# A minibinder against RNA polymerase subunit beta

The target was DNA-directed RNA polymerase subunit beta from Alphaproteobacteria, possibly a single domain of it: MPQQPTPSATARDTIAALARPPRVEALGPIGGRFIHALRLIALHERVGRDPVPELAVRLGGVEIAAKALILAHAISANWPENIHVSRFCCRLMSHDEATIGAFVDAAARGDRLGFEDAVAGLIRPDRAPRLWENALALAAAELRAV

The starting design was a minibinder of 76 residues: MTELEAIVADLRLALDEFIRKILREAAANGGETERRTMMMIREAKKAFERKVREHARSYRRANGEPPSPEDEALVQ

Structure prediction before any mutation:
Amino acid sequence: MPQQPTPSATARDTIAALARPPRVEALGPIGGRFIHALRLIALHERVGRDPVPELAVRLGGVEIAAKALILAHAISANWPENIHVSRFCCRLMSHDEATIGAFVDAAARGDRLGFEDAVAGLIRPDRAPRLWENALALAAAELRAV
Amino acid sequence: MTELEAIVADLRLALDEFIRKILREAAANGGETERRTMMMIREAKKAFERKVREHARSYRRANGEPPSPEDEALVQ
């Protein structure tokens, strides 16, 4: 039987390293703040507490906090399973967090094609327009607060 | 075979091996769900494409050549 070709160790390492989600600091400011907001929401909801007061302090307003909560719940309602949310201070992201951060930053740029690319295969196409609108609403609230 | 084509072939073998590993793990008890598995595969393919484009750019620069639209065939 002829010998099957195998990849080099260097190529294996390259693919594995590049497939890992990026660090939180690689996100833009709106995406990065939203990943931290998502982590806080998950933490508070695990213990049955209202996350809005702490979100309002960290995000700079009640309107931003309300939009963040609406977006987090919209994502959760449309995600194929429970969102894998990391500990608040973790510099690394789960695959779920990286996808979410990417599409929130796309909304902050008005980049509809970047949003569609991020959610392709994860969100039902008929659910994507409402999710886009919720992400835009958060971004707009953040920009008004500056 | 050019040096660029050899590097890309090596990376494609690594990508294919990585995808097979993910699929085996998804099929095993305690593996990833189907949707999370497809997300992981999609991200690995994006990483491959990005790296191939980086190598193609470096190869063209080293040879004093402009970017070539034919290099996109390498990511197929």

The site joined the target's N-terminal stretch, P5 to A19, with a patch around E81, H95 and D117 to L122. Binder helix 1 lay along the former, while helix 2 reached both. All structures and outcomes here came from computation, and none was measured in an assay. Each trial made replacements in the template, meaning the best design up to that point.

## Helix 2 and the P80 loop

Trial 1 made R35H+R50T, which I'd call a predicted winner for binding. Binder R35 had rested against target P80, and H35 touched both P80 and E81. Position 50 had no steady contact before or after, and binder A14 lost touch with target I15. The histidine ring may have suited the loop, but neither replacement was tested alone. Both entered the template.

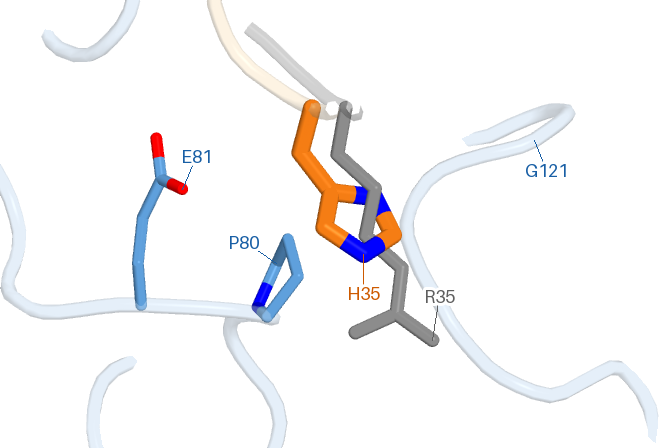
R35H beside target P80, E81 and G121, with the old side chain gray, the new one orange and target residues blue. Dashes in these pictures mark polar contacts in a single prediction; a bond that most other predictions lack is treated as absent in the text.

## The N-terminal stretch and the patch from H95 to L122

F18I, in trial 2, was likely very detrimental to binding relative to the template. On helix 1, F18 had covered target I15, A16 and A19, whereas the variant could not be placed reliably. Isoleucine is also hydrophobic, so the breadth of the aromatic ring probably mattered.

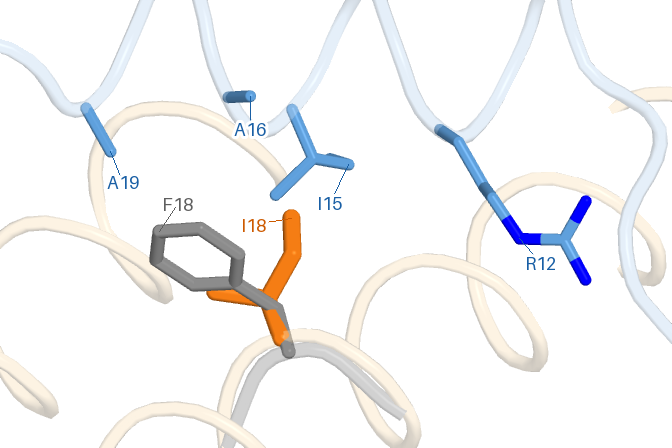
F18I laid onto the earlier pose, with target R12, I15, A16 and A19.

In trial 3, the D10N+M39E variant showed greatly reduced predicted binding. Binder D10 had hydrogen bonded to the side chain and backbone of target S8, and binder M39 had lain against target H95 and L122. No dependable pose remained. Removing a charge at the first site or partly burying one at the second could each have been responsible.

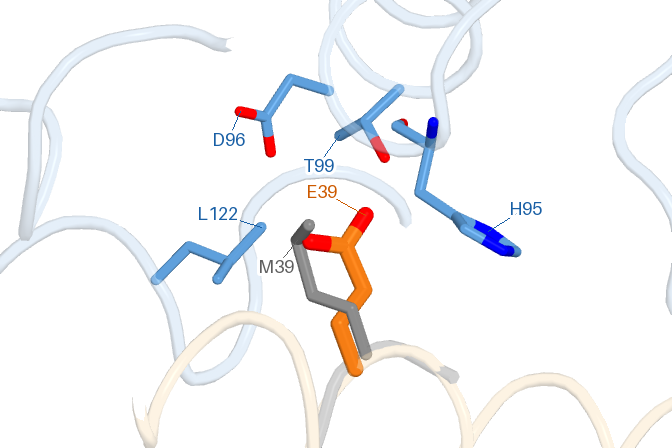
M39E laid onto the earlier pose, with target H95, D96, T99 and L122.

I'd call trial 4, D10M, a heavy loser for predicted binding. Methionine cannot reproduce aspartate's hydrogen bonds to target S8, and the complex had no convincing arrangement. This single replacement suggested that those bonds anchored helix 1.

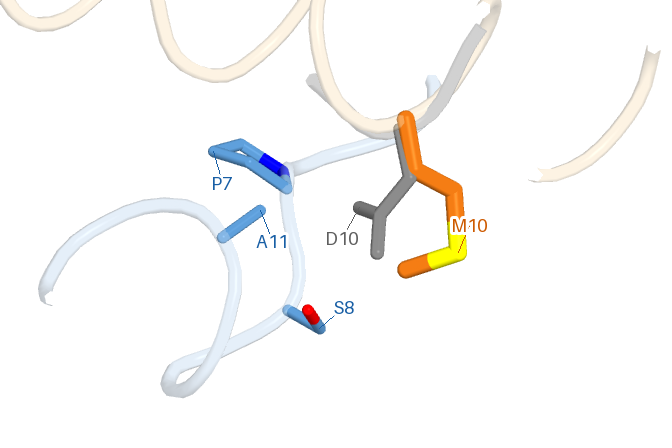
D10M overlaid on the earlier pose, near target P7, S8 and A11.

Trial 5, K46E, was expected to be strongly detrimental to binding. K46 on helix 2 had formed a salt bridge with target D117. Reversing the charge presumably set two carboxylates against each other, and the binder's placement became uncertain.

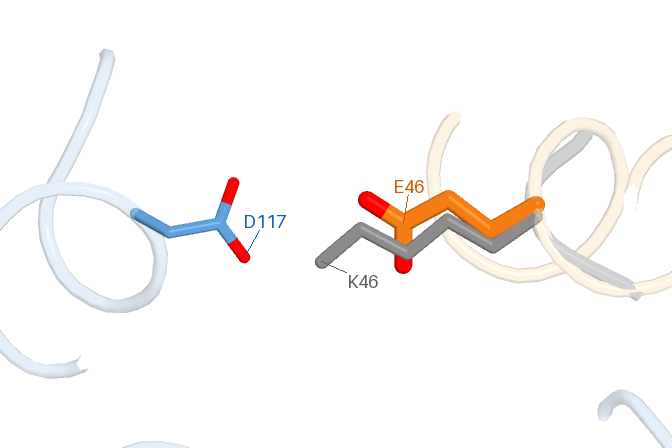
K46E overlaid on the earlier pose, opposite target D117.

The M40K variant of trial 6 showed improved binding in the prediction and became the template. Methionine and lysine both leaned on target H95, so the contacts did not explain the gain. Perhaps lysine's carbon chain kept the packing while its charged tip suited the surroundings.

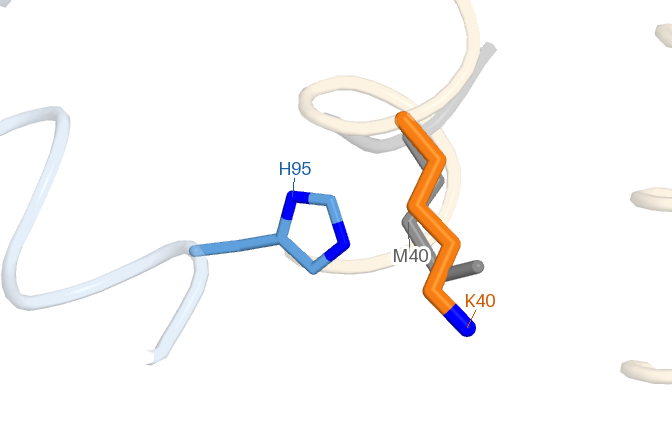
M40K next to target H95.

Trial 7 made F18T, which I'd call a predicted loser by a wide margin. The ring's contacts with target I15, A16 and A19 gave way to an unresolved pose. Threonine, like isoleucine, is smaller and branches near the backbone, and probably could not span that surface.

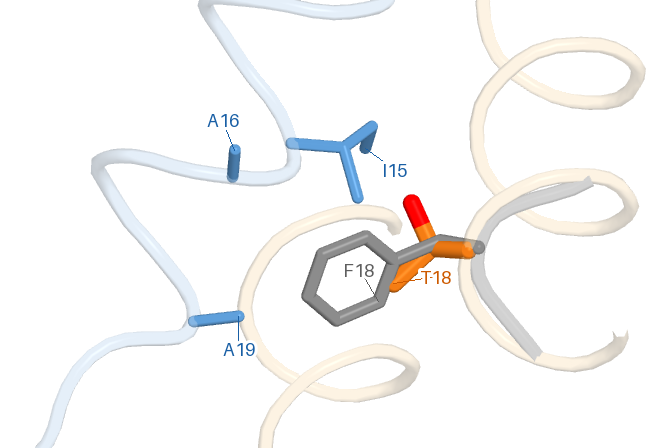
F18T laid onto the earlier pose, with target I15, A16 and A19.

L11F, in trial 8, was likely neutral for binding, and the template kept leucine. Binder L11 touched target A11 and T14, and phenylalanine also reached I15. The position seemed to have room for a larger hydrophobic group without rewarding it.

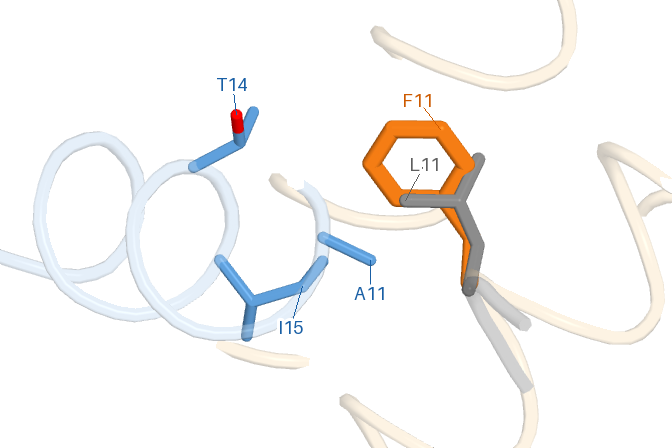
L11F among target A11, T14 and I15.

In trial 9, the binder's R12E variant showed reduced computed binding. Neither side chain made a lasting target contact, and a new contact between binder A47 and target A19 offered no evident explanation. An indirect effect of the charge reversal was possible.

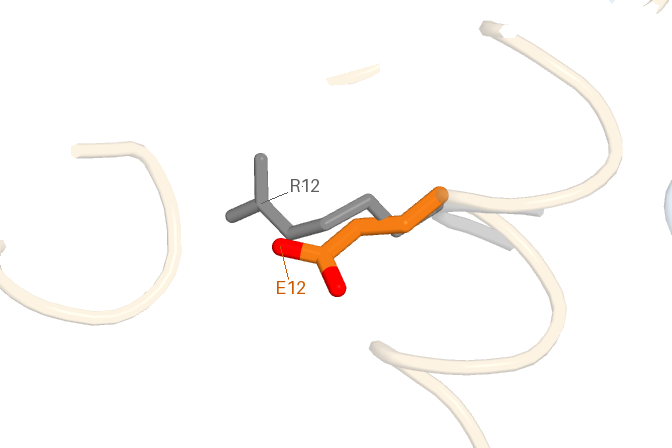
R12E on the binder, with no target residue near enough to draw.

## Helix 2 against target I15, L18, A19 and H95

I'd call F48V, trial 10, a severe loser for modelled binding. Binder F48 had only grazed target I15, yet valine left no trustworthy pose. The ring may have supported the packing between the binder's own helices, a role that target contacts would not reveal.

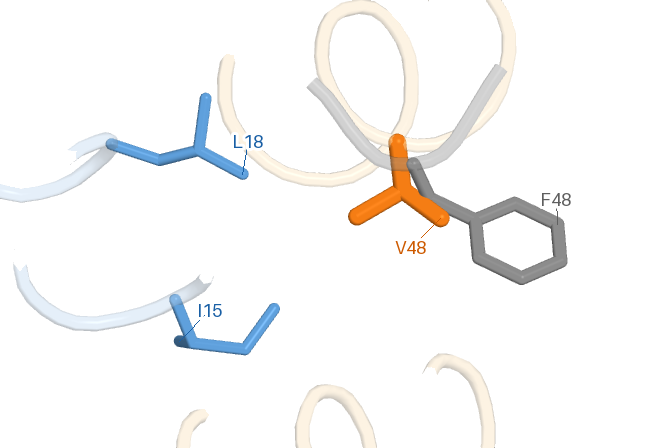
F48V with target I15 and L18.

Trial 11, A44R, was likely to harm binding greatly. Binder A44 had sat just within reach of target A19, and the variant could not be positioned with confidence. A long, charged side chain probably had no room where a methyl group had fitted.

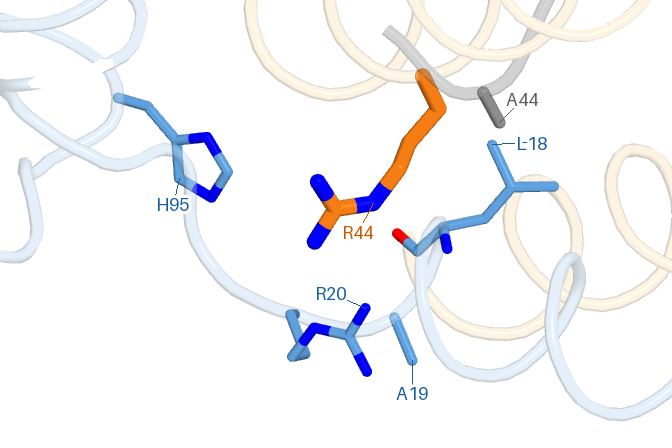
A44R with target L18, A19, R20 and H95.

The A47Q variant in trial 12 showed much weaker predicted binding. Binder A47 had nestled against target L18, while glutamine yielded no reliable complex. Its extra length and polar amide may both have been unwelcome against a leucine.

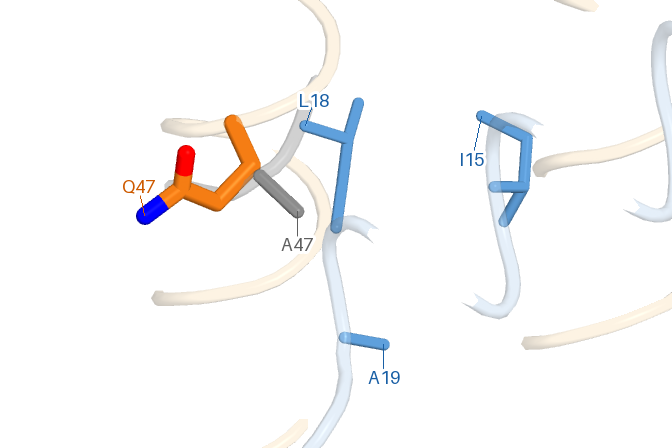
A47Q with target I15, L18 and A19.

Trial 13 made K40L, and I'd call it a large predicted loss for binding. Binder K40 had touched target H95, but with leucine the pose was undetermined. Since lysine also outranked methionine, the position seemed to prefer a flexible, positively charged chain to a purely hydrophobic one. Leucine's branching may have added to the cost.

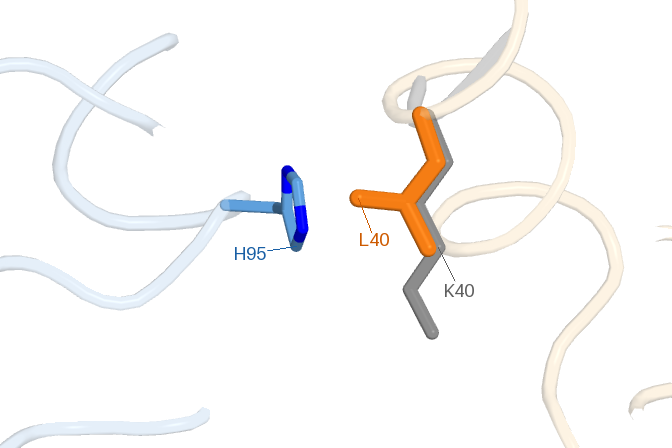
K40L laid onto the earlier pose, beside target H95.

## Helix 2 near target E81, H84 and H95

R36Q, in trial 14, was likely beneficial for binding and was carried forward. Binder R36 had formed salt bridges with target E81 and D96, hydrogen bonded to the backbone of N82 and touched H84. Glutamine held no steady contact, and the pose shifted.

Binder R42 now paired with target E81, binder M39 reached target H84, and binder D10 met target A11. Meanwhile binder T33 stopped packing against target E81, and binder H35 left target P80 and L122. The benefit may have come from this rearrangement as a whole, so a residue's salt bridges were no proof that it was the best choice.

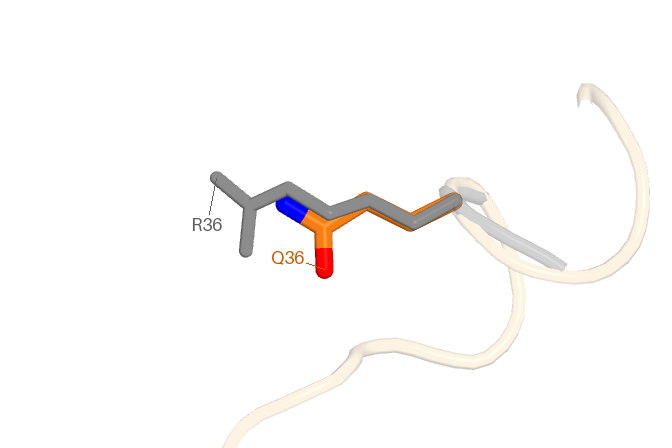
R36Q with the old binder laid onto the new pose and no target residue close enough to draw.

In trial 15, the E43A variant showed greatly improved predicted binding and became the template. Binder E43 had hydrogen bonded to target H84 and the backbone of H95, and pressed against S94 and H95. Alanine instead touched target A19 as the pose moved again.

Binder T33 gained packing and a hydrogen bond with target E81, and binder H35 returned to target P80. Binder A14, M39 and R42 lost their respective contacts with target I15, H84 and E81. Stripping water from a carboxylate is costly, and glutamate's hydrogen bonds may not have repaid that cost.

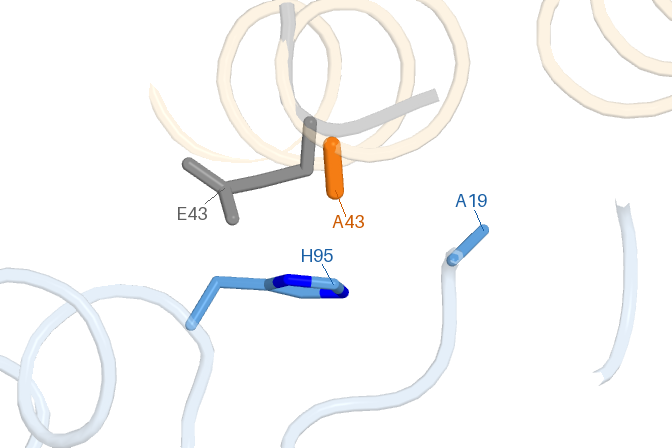
E43A with target A19 and H95, the old binder laid onto the new pose.

## Both helices along target A11 to A19

I'd call trial 16, F18E, a major loser for computed binding. Phenylalanine had covered target I15, A16 and A19, but glutamate found no stable partner and the binder adopted a different pose. As with isoleucine and threonine, losing the broad ring was the probable cause, here compounded by a charge ill suited to a nonpolar patch.

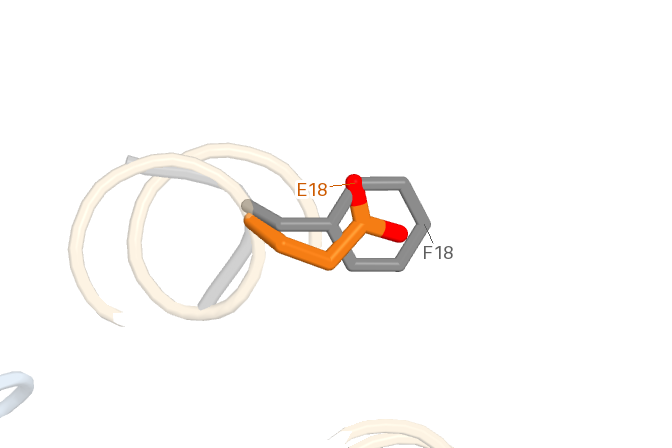
F18E with the old binder laid onto the new pose and no target residue within drawing range.

A14V, in trial 17, was likely highly detrimental to binding. Binder A14 had fitted against target P7 and A11, whereas valine touched A11, R12 and I15. Binder L13 also lost target P5, and binder E17 lost target P7. The added bulk seemed to wedge helix 1 away from the target's N-terminal loop.

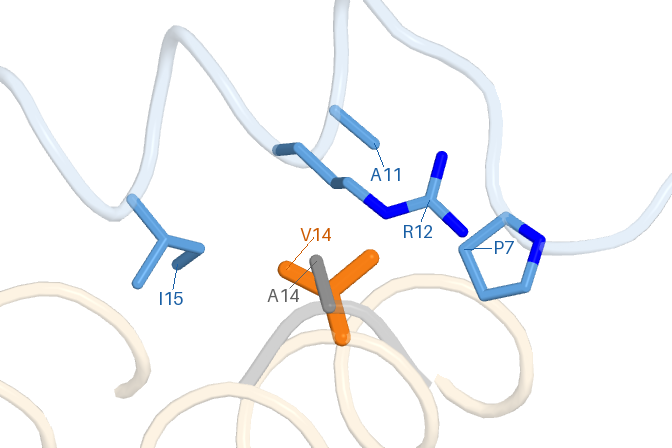
A14V among target P7, A11, R12 and I15.

The A43F variant of trial 18 showed essentially unchanged predicted binding, so alanine stayed. Phenylalanine kept the contact with target A19 and added P21, H95 and A98. That small and large nonpolar residues fared alike suggested that glutamate's drawback had been its charge more than its size.

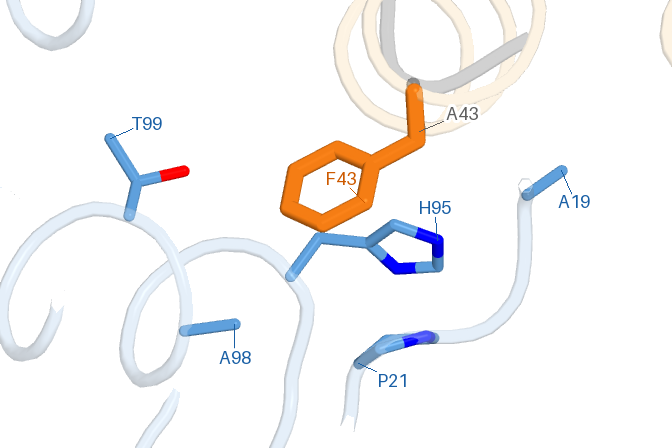
A43F among target A19, P21, H95, A98 and T99.

## The whole interface

The best design came from trial 15 and carried R35H+R36Q+M40K+E43A+R50T. It ranked far above the start, with a confidently predicted interface.

Its sequence was: MTELEAIVADLRLALDEFIRKILREAAANGGETEHQTMMKIRAAKKAFETKVREHARSYRRANGEPPSPEDEALVQ

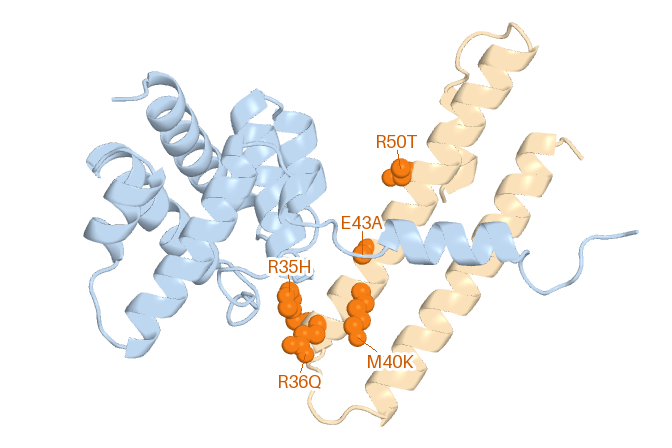
The final complex, with the target pale blue, the binder pale orange and side chains that differ from the start as orange spheres.

On binder helix 1, the predictions favored aspartate at 10 for hydrogen bonds to target S8, a small alanine at 14, and phenylalanine at 18 over target I15, A16 and A19. Position 11 accepted leucine or phenylalanine. Binder E17 formed a salt bridge with target R12, though it was never varied.

On helix 2, they favored lysine at 40 beside target H95, lysine at 46 opposite target D117, a nonpolar residue at 43 and glutamine over arginine at 36. Alanines at 44 and 47 and phenylalanine at 48 were best kept. Binder T33, H35, M39 and R42 covered the patch around target E81, H95 and L122, although no trial isolated their contributions.

The changes to avoid, by these predictions, were glutamate at binder positions 12, 18, 43 or 46, added bulk at 14, 44 or 47, methionine at 10, leucine at 40, and loss of the aromatic ring at 18 or 48.